Student: An exposed leucine, flanked by charged side chains, sits at the centre of this site on the RNase III domain-containing protein from Drepanopeziza brunnea f. sp. 'multigermtubi'.

The target is: MPSRKTKKSRSPAARLESQQELESLLGYAFKDPRLLQEALQSAGNGVTKIGDHGILDGNKRLAMLGDGILSTVILCNWYHKRHETRCTGSRDMAQLACNRHLVQCGRNCGLEKYINKHRAFVNGEVPPVTMSATVEALIGAVFLDSGKRHDAAELAMKGLGVI

The starting minibinder, 74 residues long, is: MTSRELRARQLAEIEAAIRILREIRAKGELDSELRATLRILEEMRDDDEPYDEDDFRKFISMLRDLLEEYRRRQ

Structure prediction before any mutation:
């Protein structure tokens, strides 16, 4: 059975425009554009591969990686503030890594228009869980594509307004 | 025009563009925009259905602009 895709997902012009806009936002130029495209796939949208690159559960794996990288960057920045208390490190994490903050960042950047949504919700607002996962997945994609560079991930976090 | 005929015309343009971009890649001169364009073209070549013609024309226009910019840098 053929996969069901929205008209937007089959627009080469829209894909190239999105690539250009997102690279400008993130301050990062992708070596492998498939990583960027994977980060934009909401779970359950029916997409199982991008070119020859298989994906299993939308952007959830990239989001899991991105959550770890985001946490590391936040804590590294806290550590360098002249050894503030462990409580302030935990507070920074609670404020900057929380899903509510990440959702707000994604909405402020207008990420909704780039996300390949679940077909059942194509006309609806992007759910908060999808938005926060996309923010995290973009960070994870930059980290992987850059060759595991935390400074590239940090710049992308600044572009998204996370930090 | 039949869907098969439209696909054949689009495919000819896609394959010509791929050849040009692969030559630029062989020189080590693809930037990220040209790399993304090449990847998109390769996926389009492998898709059996024709693309919406207005979207296709817009994409080809964007590619042309990128190639003109590349040639200006030569």

How do they meet?

Tutor: The binder's second and third helices lie against the target helix carrying that leucine, L16, and the loop between them reaches target R10. All structures and effects here come from computational assessment of the interface rather than from experiment. Each step alters the parent sequence, meaning the best design so far.

Student: What does E33→G do in the binder's second helix?

Tutor: It is predicted to diminish binding. The glutamate lies against target Q20 and hydrogen-bonds to it, whereas glycine only grazes target L16. Losing that contact probably matters, and glycine also tends to destabilize helices.

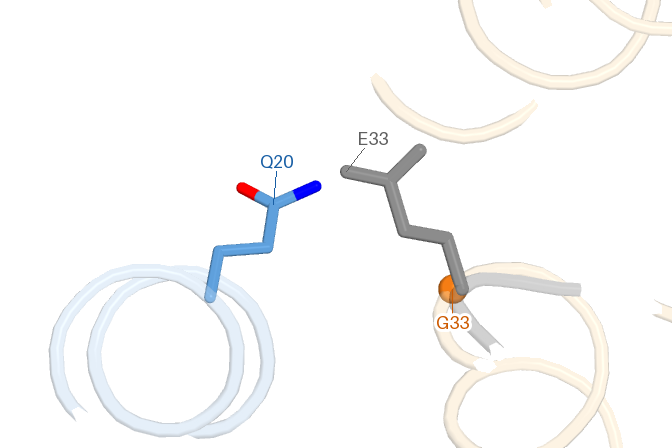
E33→G beside target Q20, with the old side chain in gray, the new one in orange and the target in blue. Dashes in these pictures mark polar contacts in a single prediction; the text follows the consensus of the predictions, so the two can differ.

Student: And L66→Y, in the third helix?

Tutor: Predicted binding diminishes sharply. The leucine just brushes target L16 and Q20, and with tyrosine the binder cannot be placed reliably. The ring may be too bulky here, though its contacts are unknown.

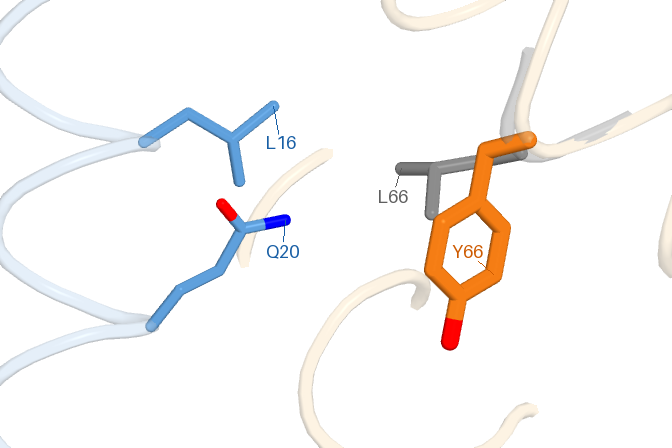
L66→Y laid onto the parent's pose, near target L16 and Q20.

Student: What about A36→V, in the second helix?

Tutor: This is expected to diminish binding. Alanine nestles against target Q19 and P33, while valine keeps only Q19. Binder S32 also loses touch with target A29, and binder E33 stops resting against target Q20, suggesting that the branched side chain nudges the helix away.

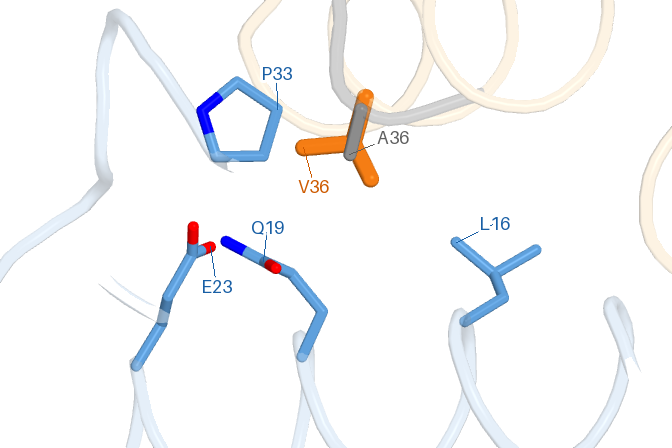
A36→V among target L16, Q19, E23 and P33.

Student: Next door, how does T37→S fare?

Tutor: It is predicted to boost binding, and it enters the parent sequence. Threonine and serine both merely skim target L16, so the contacts don't explain the gain.

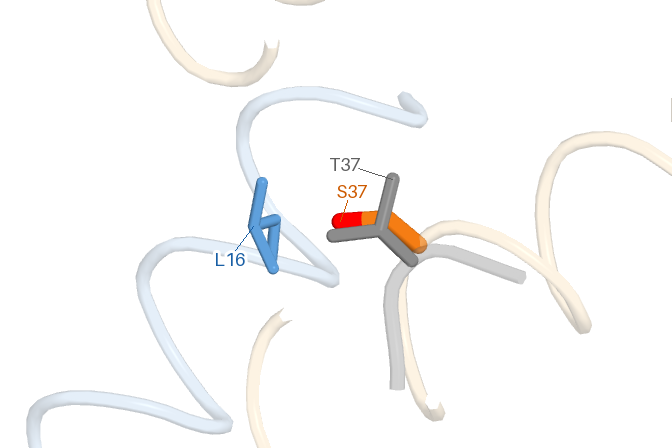
T37→S near target L16.

Student: What comes of P50→Q + D55→Q, in the loop and third helix?

Tutor: Together they greatly diminish predicted binding. In the parent, P50 makes a backbone hydrogen bond with target R10, and D55 sits against target S11 and hydrogen-bonds to it. The variant has no trustworthy bound arrangement, and neither substitution can be blamed alone.

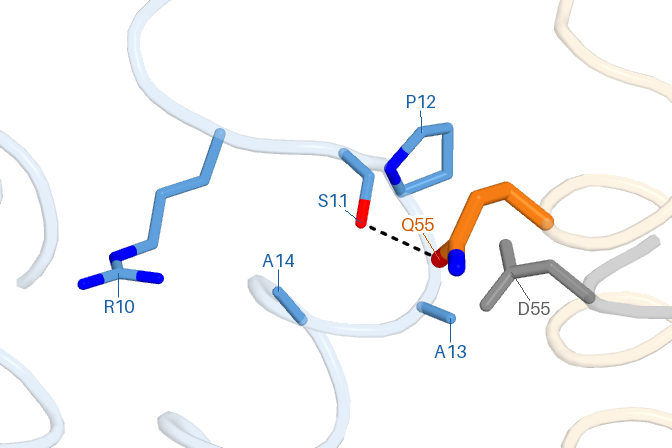
D55→Q beside the target stretch from R10 to A14.

Student: And E33→L + L34→M, in the second helix?

Tutor: The pair is predicted to boost binding, and both are carried forward. Binder L33 trades the hydrogen bond to target Q20 for broader packing across L16, Q19 and Q20. Position 34 has no lasting target contact before or after. Nonpolar coverage by the new leucine is a plausible cause, but this step doesn't isolate it.

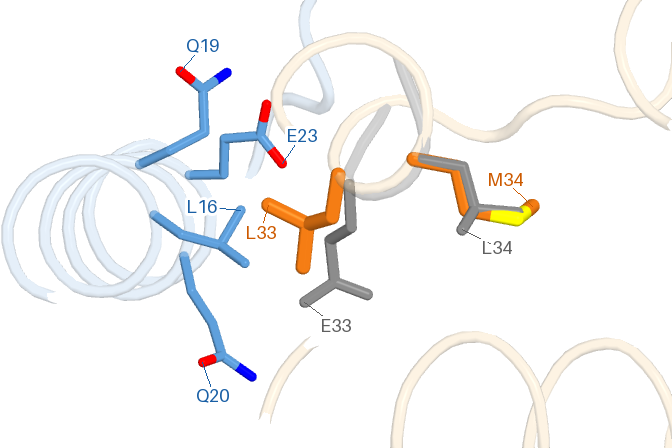
E33→L + L34→M with target L16, Q19, Q20 and E23.

Student: What happens with S32→M + E49→S, in the second helix and loop?

Tutor: Modelled binding is strongly diminished. Methionine cannot replace serine's hydrogen bond to target E23, and it leaves A29 while staying against F30. Nearby, binder L33 loses target L16, and binder R35 loses its bond to the target F30 backbone. Position 49 retains its backbone bond with target R10, and binder D55 gains one to the target A13 backbone. The losses cluster around position 32, which makes it the likelier cause.

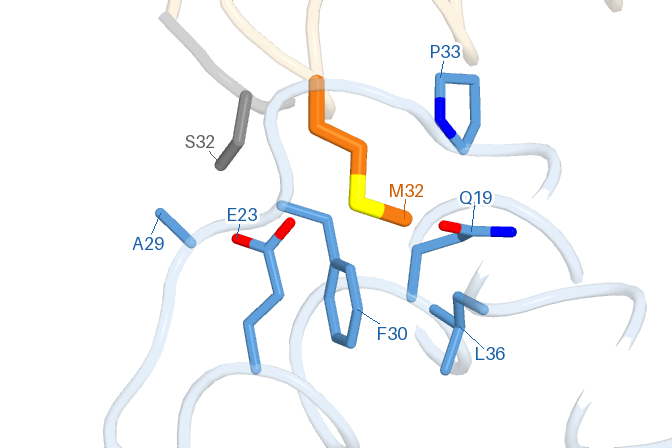
S32→M near target E23, A29 and F30.

Student: How about R39→L + E49→D, in those same segments?

Tutor: A large boost in binding is predicted, and both join the parent sequence. Binder R39 holds its positive charge close to target R34. Leucine removes that charge and lies against target P33 and R34, while binder R35 also gains contact with P33. Aspartate preserves the backbone bond with target R10. Relief of repulsion is a reasonable reading, although D49 may contribute.

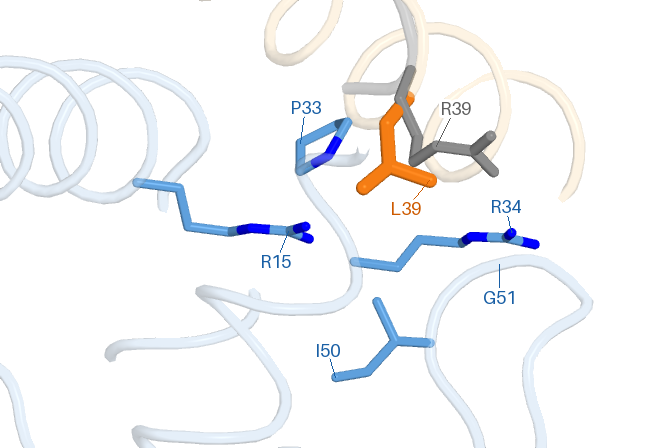
R39→L with target R15, P33, R34, I50 and G51.

Student: What does F59→S do in the third helix?

Tutor: It is predicted to diminish binding severely. The phenyl ring covers target P12, A13 and L16. Serine touches P12 and hydrogen-bonds to the A13 backbone, apparently poor compensation for uncovering a nonpolar patch. Other contacts go too, including binder D47's salt bridge with target R10.

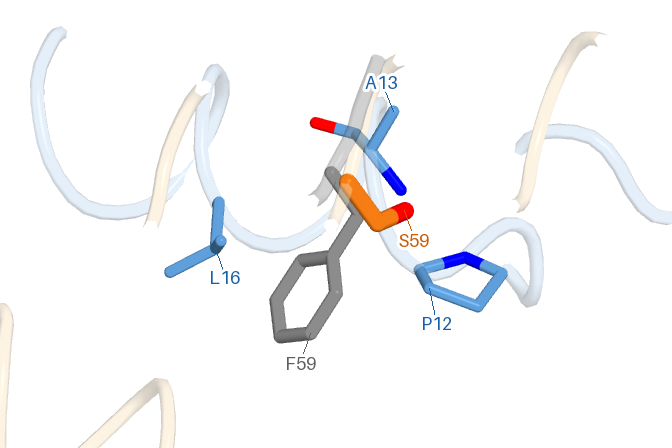
F59→S facing target P12, A13 and L16.

Student: And M44→I + Y51→I, in the second helix and loop?

Tutor: Predicted binding is about the same, so the parent sequence stays. Both isoleucines keep their predecessors' contact with target P12, although position 51 lets go of target R10. The proline seems to accept different hydrophobic partners.

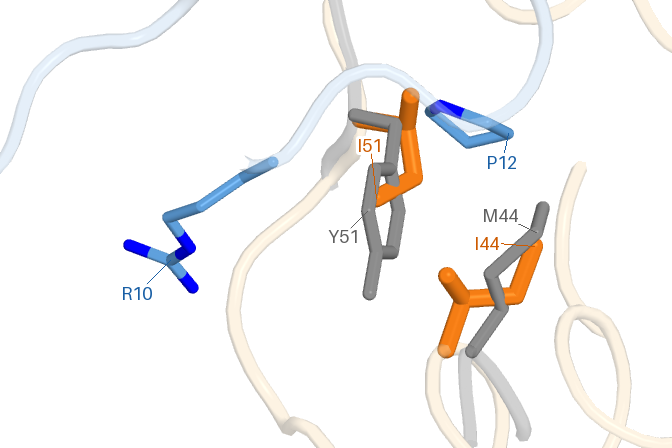
M44→I + Y51→I beside target R10 and P12.

Student: What about Y51→W by itself?

Tutor: It leaves expected binding essentially unchanged and isn't kept. Tryptophan rests against target R10 and P12 just as tyrosine does, so the larger ring appears to add nothing useful.

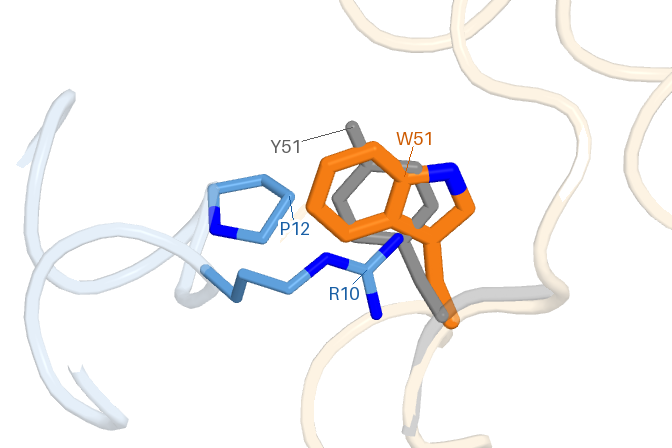
Y51→W beside target R10 and P12.

Student: How does P50→F + F59→Y turn out?

Tutor: Computed binding holds level, and neither is adopted. Binder position 50 goes from a glancing contact with target R10 to a backbone hydrogen bond. Tyrosine covers target P12, A13 and L16 as phenylalanine does, consistent with this patch suiting an aromatic ring.

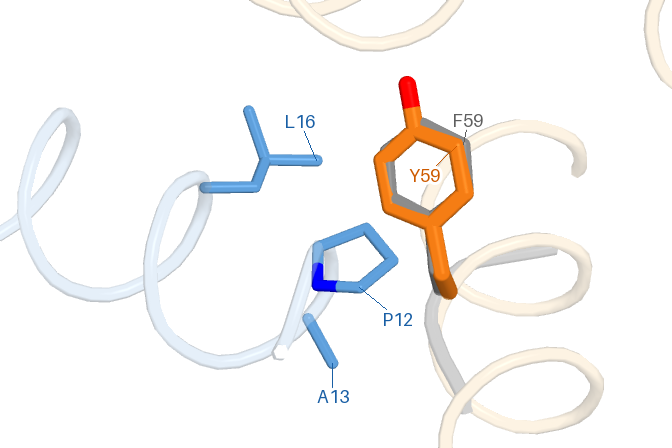
F59→Y facing target P12, A13 and L16.

Student: And R9→A, in the binder's first helix?

Tutor: No real change in binding is predicted, and the parent stands. Neither side chain makes sustained contact with the target. Binder S32 loses its contact with target F30, evidently at little cost.

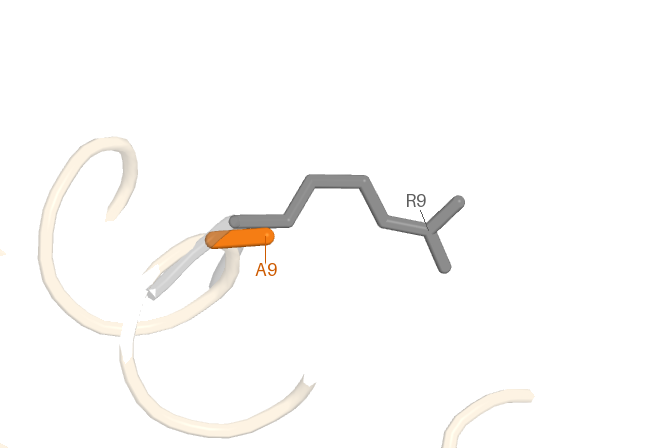
R9→A, with no target residue close enough to draw.

Student: Back in the second helix, what does A36→R do?

Tutor: It diminishes predicted binding by a wide margin. Alanine in this parent touches only target Q19. Arginine also reaches target L16, P33 and Q37, hydrogen-bonding to Q37, but brings its charge near target R15. Binder S32 and R35 both lose their hold on target F30. Taken with the valine result, this suggests that the position needs to stay small, even when a larger residue offers more contacts.

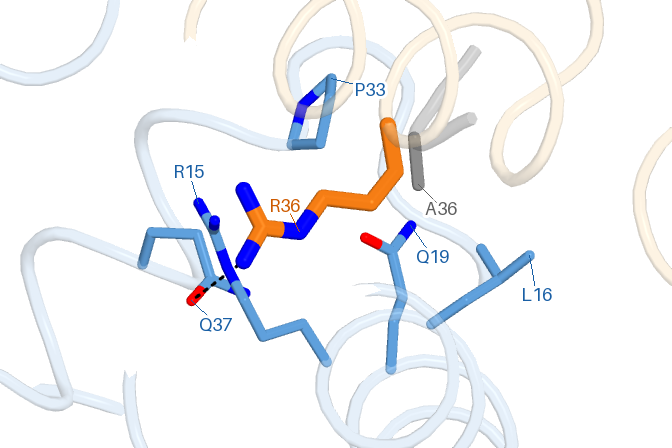
A36→R among target R15, L16, Q19, P33 and Q37.

Student: What follows from R35→I + P50→Q?

Tutor: Binding is predicted to diminish. Binder R35 hydrogen-bonds to the backbone of target F30 and K31 while lying along K31 and P33. Isoleucine retains the packing, but its side chain cannot donate those bonds. In the binder's loop, Q50 and Y51 lose touch with target R10, so either substitution could contribute.

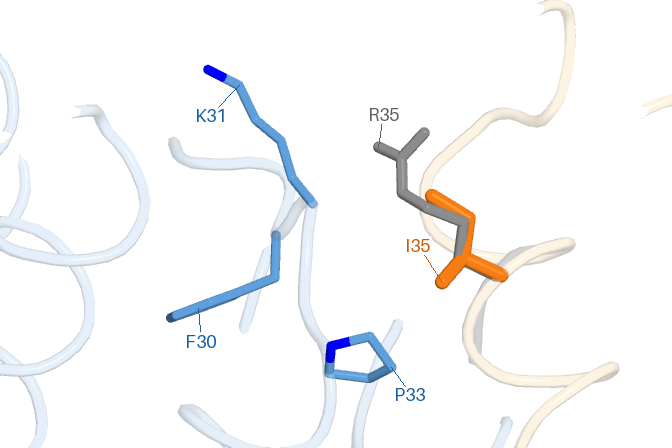
R35→I beside target F30, K31 and P33.

Student: And R35→D + Y51→Q?

Tutor: This pair also diminishes modelled binding. The short aspartate keeps only target P33, without the backbone bonds. Glutamine gives up tyrosine's contact with target R10 and scarcely reaches P12, and binder D47's salt bridge to R10 disappears. Again, the two effects can't be separated.

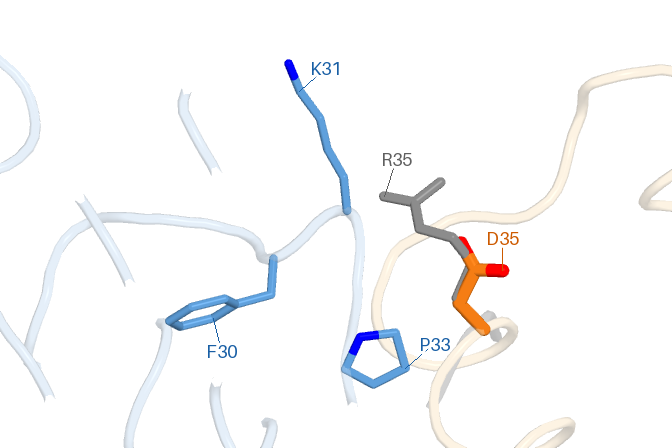
R35→D beside target F30, K31 and P33.

Student: What is the effect of L66→M?

Tutor: Predicted binding hardly moves, so leucine stays. Either residue only brushes target L16, though binder L33 loses its own contact there. A flexible chain seems to fit where tyrosine's rigid ring doesn't.

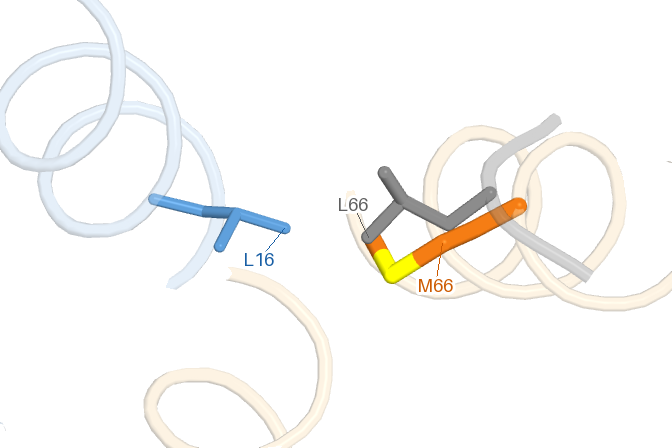
L66→M near target L16.

Student: How about R35→L alone?

Tutor: It is predicted to diminish binding greatly. Leucine keeps target P33 but loses the K31 packing and the bonds to the target backbone. Binder A36 gains target P33, while binder L33 loses target L16. Every replacement at 35 lacks arginine's hydrogen bonds, which points to their importance, though the contacts don't make clear why this step costs more than the paired ones.

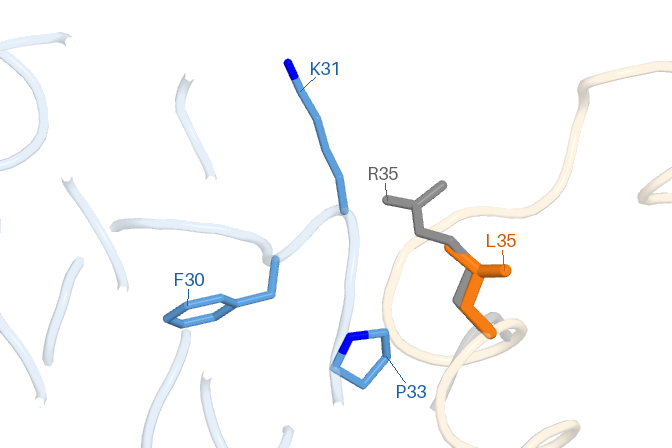
R35→L beside target F30, K31 and P33.

Student: And L39→Q?

Tutor: Expected binding is much the same, and leucine is retained. Glutamine still lies against target P33 and R34, although binder R35 slips off P33 and binder S32 off target F30. Since a neutral polar residue serves about as well, avoiding positive charge probably matters more here than being hydrophobic.

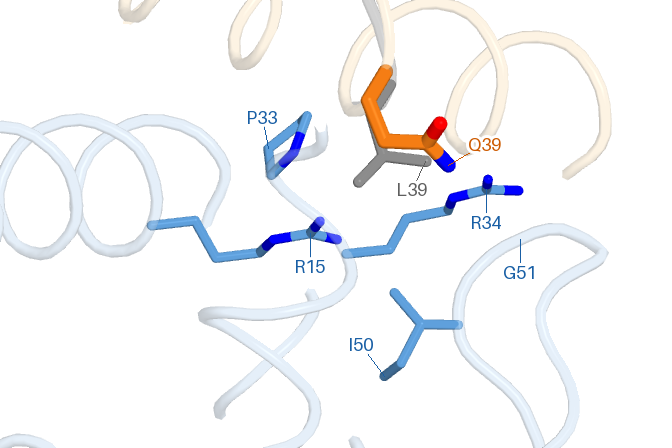
L39→Q with target R15, P33, R34, I50 and G51.

Student: Which design comes out best overall?

Tutor: The one carrying E33→L + L34→M + T37→S + R39→L + E49→D. Its interface is confidently modelled, and it is predicted to bind far better than the starting design.

Its sequence is: MTSRELRARQLAEIEAAIRILREIRAKGELDSLMRASLLILEEMRDDDDPYDEDDFRKFISMLRDLLEEYRRRQ

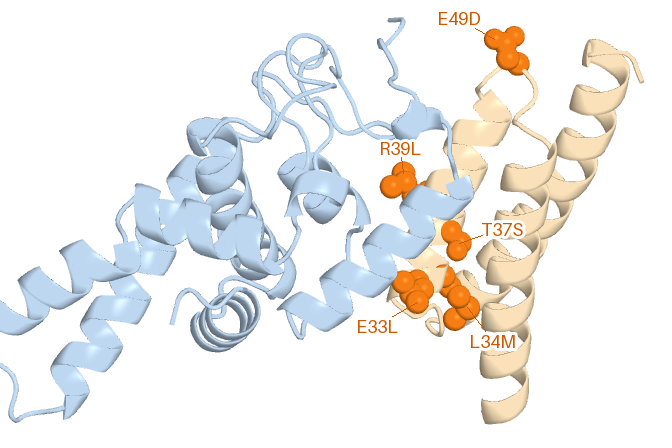
The whole final complex, with the target pale blue, the binder pale orange and the side chains that differ from the start as orange spheres.

Student: So what does this target want from a binder?

Tutor: The predictions favor nonpolar cover over target P12, A13 and L16, supplied by an aromatic ring at binder position 59 together with L33, I40, M44, Y51 and M62. Around that patch they favor polar anchors. The best supported is binder R35, bonding to the backbone of target F30 and K31. Binder S32 with target E23, and binder D55 with target S11, also look worth keeping, though they change only in paired steps. Binder E43, D47 and K58 form salt bridges with target R15, R10 and E17 respectively, but their individual value is untested.

The predictions also favor a small alanine at binder position 36, serine over threonine at 37, and an uncharged residue at 39. They argue against glycine at 33, serine at 59, tyrosine at 66, and positive charge close to target R15 or R34.